An asparagine in a loop of PrtN, the pyocin activator protein of Gammaproteobacteria, sits at the heart of this site, hydrogen-bonded to the backbone of an antibody Fv. The heavy chain meets a neighbouring helix bearing arginines, while the light chain covers a largely nonpolar patch.

Target sequence: MTGRTARNTNNLLSTKAMLAGMFGMKPCIPLDEIATEFLDISIKTAQRKARLNELPFPTFRLGISQKSPWYVNLDDLAIYIDERSSSARKAWQRAMI

Starting Fv: VH: QVQLVQSGAEVKKPGASVKVSCKAFGYTFTSYFIHWVRQAPGQGLEWVGWIDAEYGETRYAQKFQGRVTMTRDTSISTAYMELSRLRSDDTAVYYCARSLGGQSLGIASWGQGTMVTVSS VL: DIQMTQSPSSVSASVGDRVTIACQASQYIFNELNWYQQRPGKAPQLLIYKASSLHSGVPSRFSGSGSGTDFTLTINSLQPEDFATYYCQQGKEGILTFGGGTKLEIK

Computed backbone of the complex, before any changes:
Amino acid sequence: MTGRTARNTNNLLSTKAMLAGMFGMKPCIPLDEIATEFLDISIKTAQRKARLNELPFPTFRLGISQKSPWYVNLDDLAIYIDERSSSARKAWQRAMI
Amino acid sequence: QVQLVQSGAEVKKPGASVKVSCKAFGYTFTSYFIHWVRQAPGQGLEWVGWIDAEYGETRYAQKFQGRVTMTRDTSISTAYMELSRLRSDDTAVYYCARSLGGQSLGIASWGQGTMVTVSS
Amino acid sequence: DIQMTQSPSSVSASVGDRVTIACQASQYIFNELNWYQQRPGKAPQLLIYKASSLHSGVPSRFSGSGSGTDFTLTINSLQPEDFATYYCQQGKEGILTFGGGTKLEIK
């Protein structure tokens, strides 16, 4: 996220807008809804990784129960997506030089 | 209210093993992780690993992989760390510490530390 | 593993001064950065979690800021009990790492 703040900011806003459209304009996205398609893991694996803090973004529960669903902030998911894309582009660029 | 009480100081020779215990009080033992962190004399903090008190699952820092084993006994709310094939640079104070919340991310409550001295 | 670089390694200051300690992560860690205080001969104590949230019982003269890779701990109006060593710590993806520490000494 460093060195390209203006452009990265515009990309992040676009990613946030697309995610908001996908998930009903909510600030928090249930982890179960993104486990398969965004993370390519089962819901059970995603839940275990959330407890172990092994997901590539912060997760949390809204309730106090051990059965409460896991969530991710829409902003953090957007940052993760943009960082993955930025890192891949940098690696591609260095390989082409 | 939360208290972690560790076993006493140990003096070991190179090549030996040490097992440090950590008994927990004042909270539901299985709801949190136990971290182990060491500090060599005059040096900074070094994370050794954690154990999930409920399920027994562990994660170790790469440096200790193959030499450390973390276990727990939920019936007595006690965690253990065993470090094998000791060498002089393993001399340190070893802390057990409880996670901040129900995830492995952070550390809130610390034990008093156990000095482990490795010398010939 | 994510490397945590603390600066400075030591700082001398007087009671009443404002001190800022920096911590830099080698990778993006969101706000998952914690700060600890260790007084001589004592176990560490949590000061700040999630970059900016004060732990229970921590005086309001302590504050944390930053996100991503660059974080700061600020101590406003130093008190005698604040002369200690300070560590940052990250725990992304189940691996914890500490910064090298910053020793705060009386001038």

All structures and binding effects here are computed, not measured. Numbering is sequential along each chain; antibody residues are marked heavy or light.

## Light G94Y

I can only afford variants predicted to improve binding. Does light G94Y qualify?

It doesn't; predicted binding drops sharply. Light Gly94, in CDR-L3, makes a backbone-to-backbone hydrogen bond with target Asn53. With tyrosine there, the complex cannot be modelled reliably, perhaps because the ring has no room.

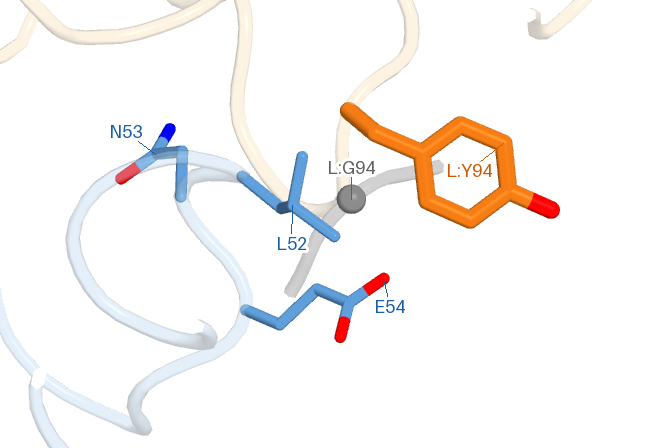
Light G94Y beside target Leu52, Asn53 and Glu54, with the old residue gray, the new one orange and the target blue. These views use one predicted model apiece and draw its polar contacts as dashes; the text goes by what most predictions agree on, which may be fewer bonds.

## Heavy L105H

Is the antibody expected to bind better with heavy L105H?

No, about the same. Leucine and histidine both rest against target Asn53 from CDR-H3, suggesting that this contact does not need a purely nonpolar side chain.

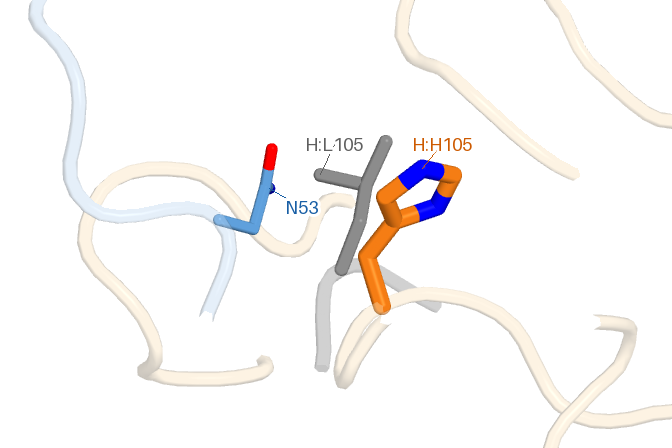
Heavy L105H beside target Asn53.

## Light F30M

How does light F30M fare against the incumbent, the best design so far?

It fares far worse in the prediction. Light Phe30, in CDR-L1, nestles against target Phe57, Pro58, Asp76 and Ile79, whereas the methionine candidate finds no dependable placement. A flexible nonpolar chain seems a poor replacement for a flat ring.

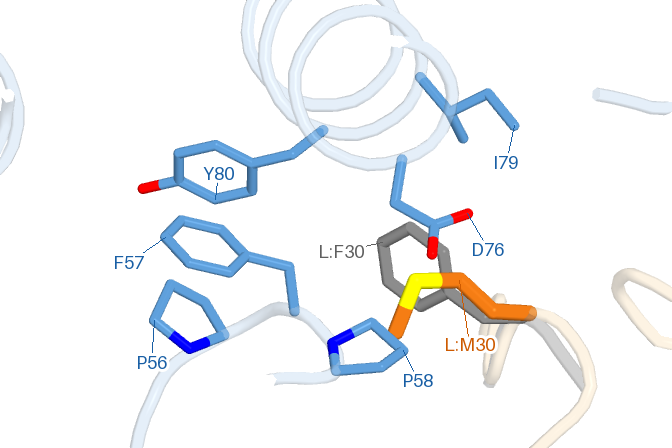
Light F30M, overlaid on the incumbent's pose, near target Phe57, Pro58, Asp76 and Ile79.

## Heavy R59K

What does heavy R59K do to binding?

Nothing notable; modelled binding holds steady. Lysine preserves the salt bridge from this CDR-H2 position to target Glu54, so either positive side chain appears to serve.

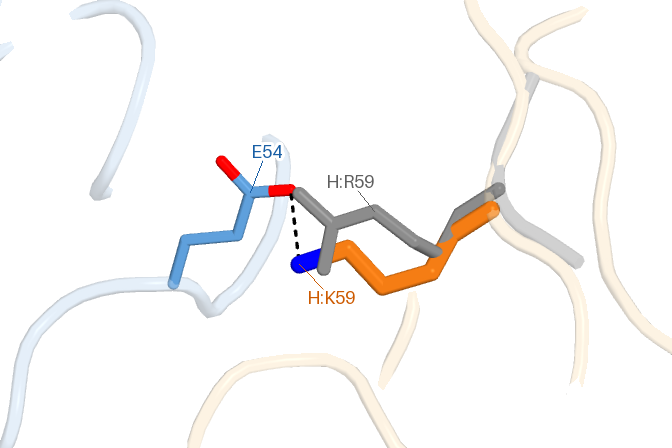
Heavy R59K beside target Glu54.

## Light G94T

Does light G94T qualify as an improvement?

It doesn't; computed binding goes down. Glycine's backbone bond to target Asn53 gives way to an uncertain binding arrangement. Threonine costs less than tyrosine, but both results suggest that the loop needs glycine's small size or backbone freedom.

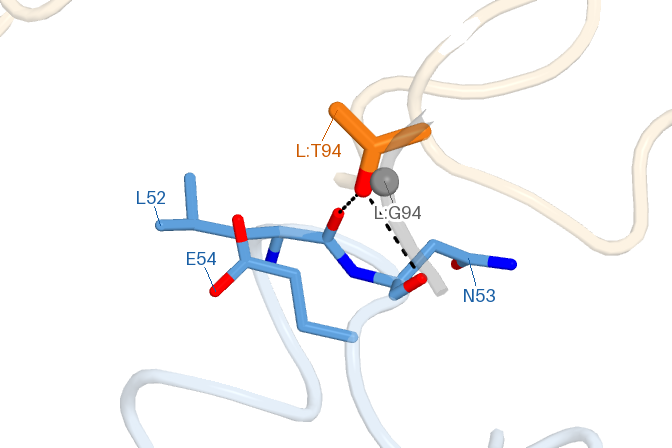
Light G94T beside target Leu52, Asn53 and Glu54.

## Heavy E54I

Does heavy E54I make a better binder?

No, it is predicted to be about the same. Heavy Glu54, in CDR-H2, only grazes target Gln66, and isoleucine only grazes target Arg51. That arginine also loses its packing with heavy Phe33 and its backbone bond with heavy Ser104, at no evident net cost.

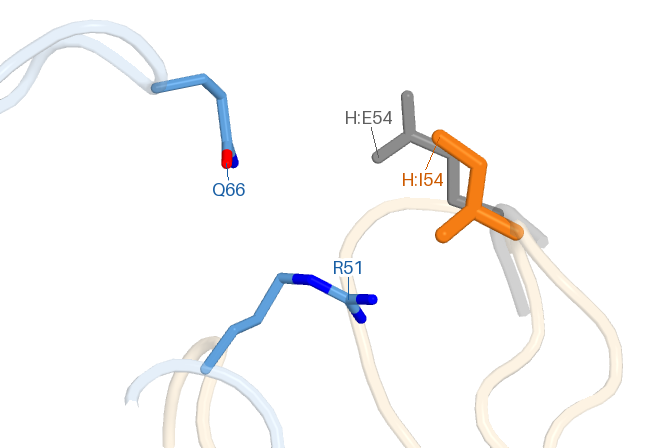
Heavy E54I with target Arg51 and Gln66.

## Heavy E54G

How does heavy E54G compare with the incumbent?

It fares about equally in the model. Removing the side chain gives up the faint touch on target Gln66 and leaves no lasting contact, so the glutamate seems to contribute little in this design.

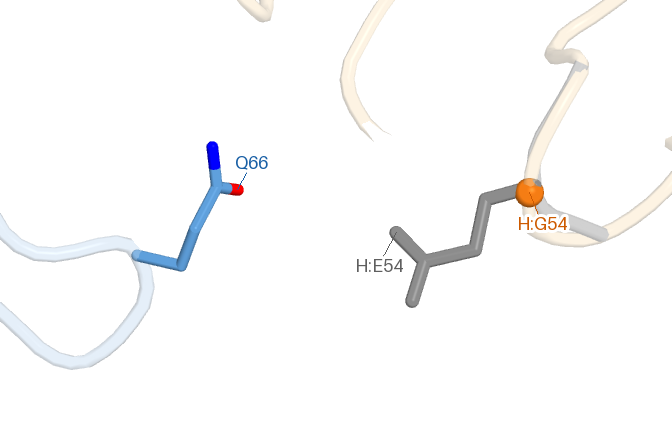
Heavy E54G with target Gln66.

## Heavy E57Q

What happens to binding with heavy E57Q?

Predicted binding hardly moves. Heavy Glu57, in CDR-H2, forms a salt bridge with target Arg48, while neutral glutamine merely brushes target Arg48 and Leu52. The bridge may be worth little because water competes for both charges.

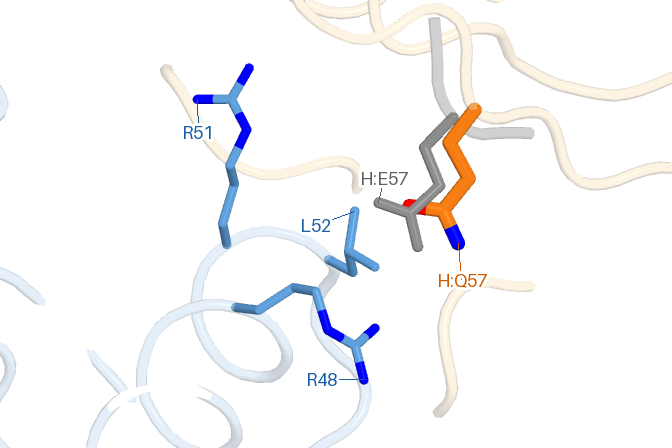
Heavy E57Q near target Arg48, Arg51 and Leu52.

## Heavy E57D

If only gains count, does heavy E57D make the cut?

It doesn't; modelled binding is flat. The shorter aspartate pairs with target Arg51 as well as Arg48, while heavy Ser104 loses its backbone bond to that same Arg51. Added charge pairing need not bring a net gain.

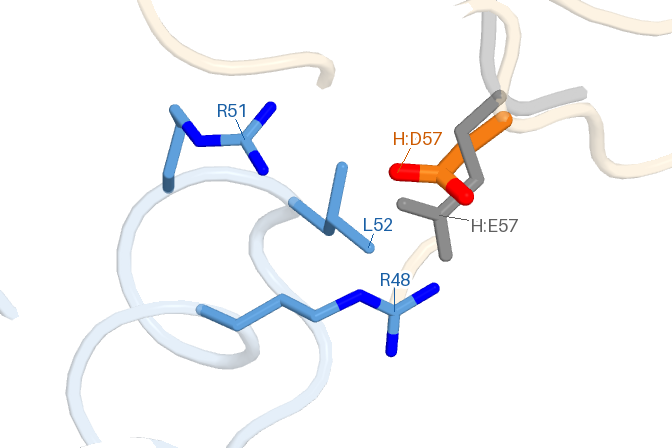
Heavy E57D near target Arg48, Arg51 and Leu52.

## Light E93M

Does the antibody bind better with light E93M?

Yes, predicted binding is better, and this candidate becomes the incumbent. Light Glu93, in CDR-L3, engages target Asn53 through its backbone alone. Methionine keeps that hydrogen bond and also lies along target Glu54, Leu55 and Pro56. Elsewhere, heavy Glu54 gains a salt bridge with target Arg51. The benefit plausibly comes from the new packing, and perhaps from removing a negative charge near target Glu54.

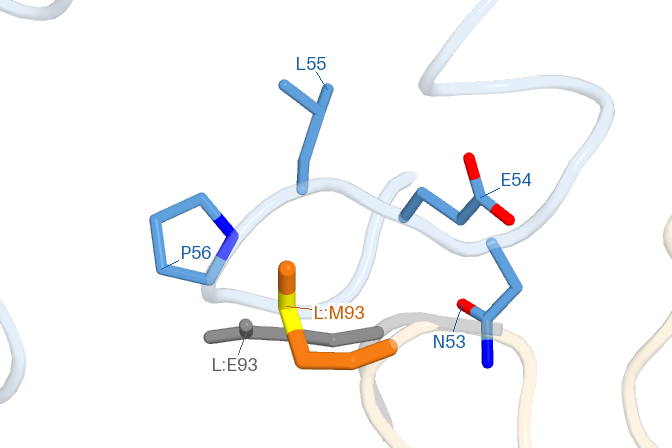
Light E93M with target Asn53, Glu54, Leu55 and Pro56.

## Heavy E54D

How does heavy E54D fare against the new incumbent?

About equally, by computation. Heavy Glu54 now pairs with target Arg51, which the shorter aspartate scarcely reaches. Since losing this bridge costs little, it probably does not explain the preceding gain.

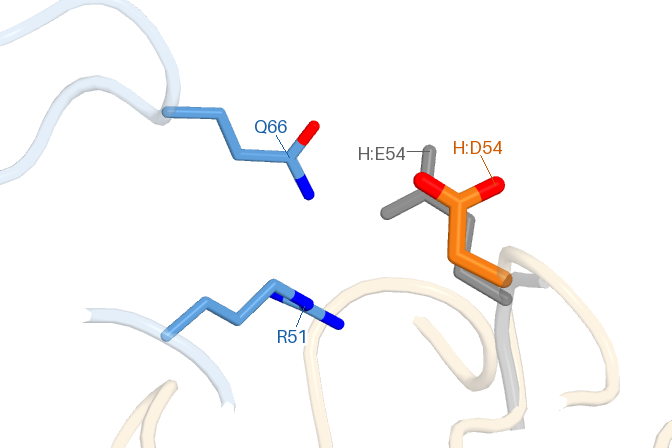
Heavy E54D with target Arg51 and Gln66.

## Light F30Q

What does light F30Q do to binding?

It greatly weakens predicted binding. The ring that covers target Phe57, Pro58, Asp76 and Ile79 is gone, and no trustworthy complex emerges. A polar amide is probably ill suited to this mostly nonpolar surface.

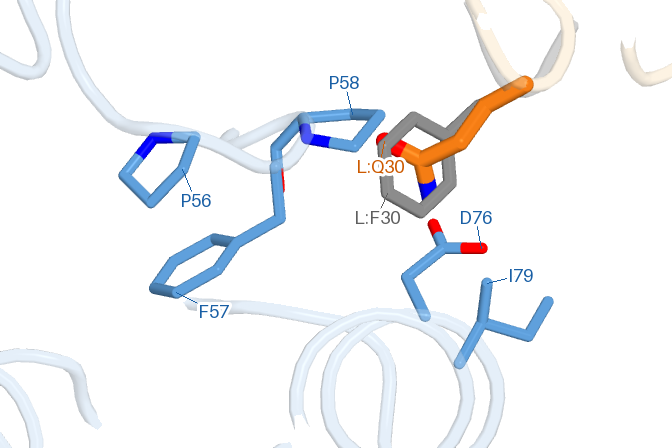
Light F30Q, overlaid on the incumbent's pose, near target Phe57, Pro58, Asp76 and Ile79.

## Heavy S104P

On a budget reserved for improvements, does heavy S104P qualify?

It qualifies; modelled binding goes up, and the substitution joins light E93M in the incumbent. Heavy Ser104, in CDR-H3, hydrogen-bonds to the backbone of target Arg51 and Leu52 and leans on the leucine. Proline gives up those bonds and sits against target Leu52 and Asn53. Its ring restricts the backbone, which may hold the loop in a shape that fits the target and so repay the lost bonds.

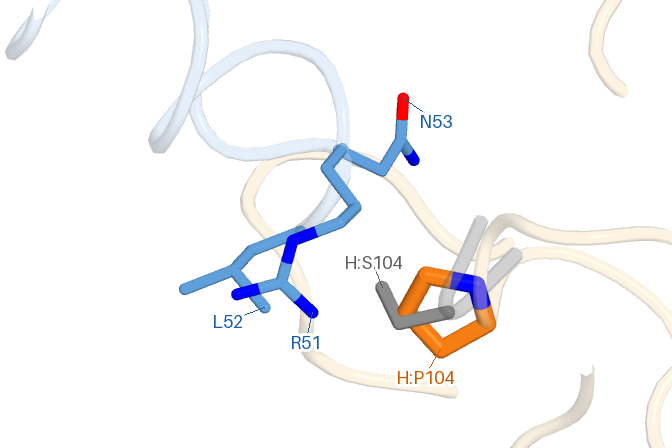
Heavy S104P with target Arg51, Leu52 and Asn53.

## Light F30V

Is binding any better with light F30V?

No, it is predicted to be far worse. Valine still touches target Pro58 but loses Phe57, Asp76 and Ile79. Though nonpolar, it appears too short to span the patch. Together with methionine and glutamine, it points to a need for a broad aromatic ring.

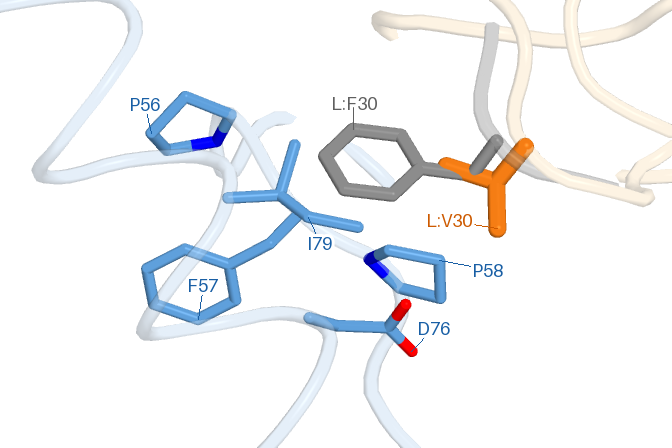
Light F30V near target Phe57, Pro58, Asp76 and Ile79.

## Light Y28M

How does light Y28M fare?

It is predicted to do about as well as the incumbent. Tyrosine and methionine both lie against target Ile79 from CDR-L1. Unlike light position 30, this spot seems content with nonpolar contact that involves no ring.

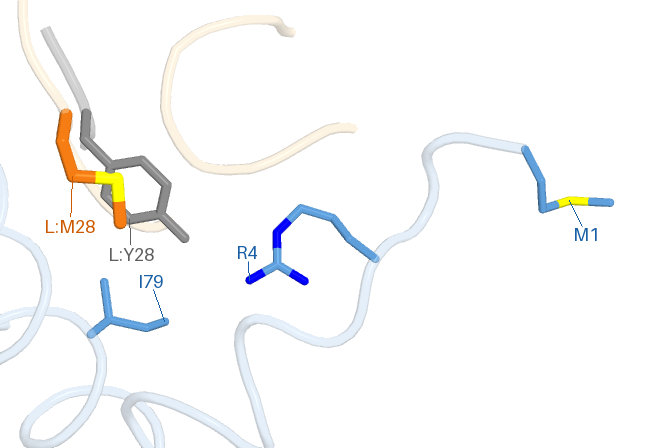
Light Y28M with target Met1, Arg4 and Ile79.

## Light K92Y

What effect does light K92Y have on binding?

It strengthens computed binding and is kept. Light Lys92, in CDR-L3, only skims target Asn53 and Pro56, whereas tyrosine presses against that proline and hydrogen-bonds to its backbone. Aromatic rings often pair well with proline, which may explain the gain.

Neighbouring contacts shift too. Light Glu32 gains a hydrogen bond to target Asn53, and light Met93 settles against target Pro56. Meanwhile, target Asn53 loses its packing with heavy Leu105 and its backbone bond with light Met93.

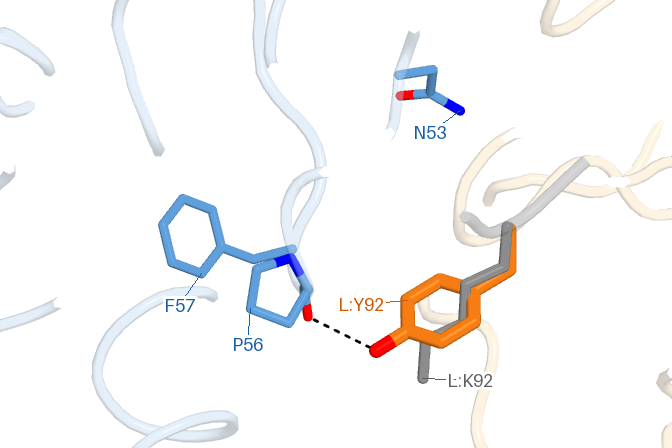
Light K92Y with target Asn53, Pro56 and Phe57.

## The resulting design

The best candidate carries heavy S104P and light K92Y/E93M. It is predicted to bind far better than the starting Fv, and its interface is modelled with confidence.

Final Fv: VH: QVQLVQSGAEVKKPGASVKVSCKAFGYTFTSYFIHWVRQAPGQGLEWVGWIDAEYGETRYAQKFQGRVTMTRDTSISTAYMELSRLRSDDTAVYYCARSLGGQPLGIASWGQGTMVTVSS VL: DIQMTQSPSSVSASVGDRVTIACQASQYIFNELNWYQQRPGKAPQLLIYKASSLHSGVPSRFSGSGSGTDFTLTINSLQPEDFATYYCQQGYMGILTFGGGTKLEIK

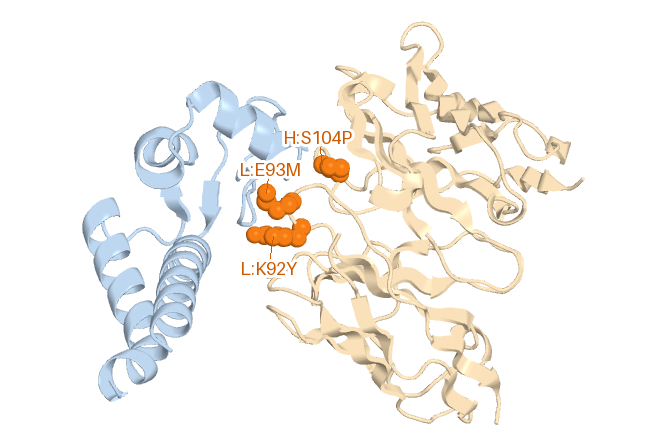
The whole final complex, with the target pale blue, the antibody pale orange and the side chains of heavy S104P and light K92Y/E93M as orange spheres.

## What does PrtN want from a binder?

The predictions favor close packing along the target stretch from Leu52 to Pro58. On the light chain, that means phenylalanine at 30 to span the patch from target Phe57 and Pro58 to Ile79, tyrosine at 92 and methionine at 93 around target Pro56, and glycine at 94 to bring the backbone up to target Asn53. On the heavy chain, they favor proline at 104 against target Leu52 and Asn53. Heavy Phe33, Trp50, Asp52, Tyr55 and Gln103 also surround target Arg51 and Leu52, though no candidate tests them.

The charged heavy positions 54, 57 and 59 tolerate the substitutions tried but gain nothing from them, as do heavy 105 and light 28. The changes to avoid, according to the predictions, are replacing the ring of light Phe30 with a smaller, flexible or polar side chain, and putting a bulky or branched residue in place of light Gly94.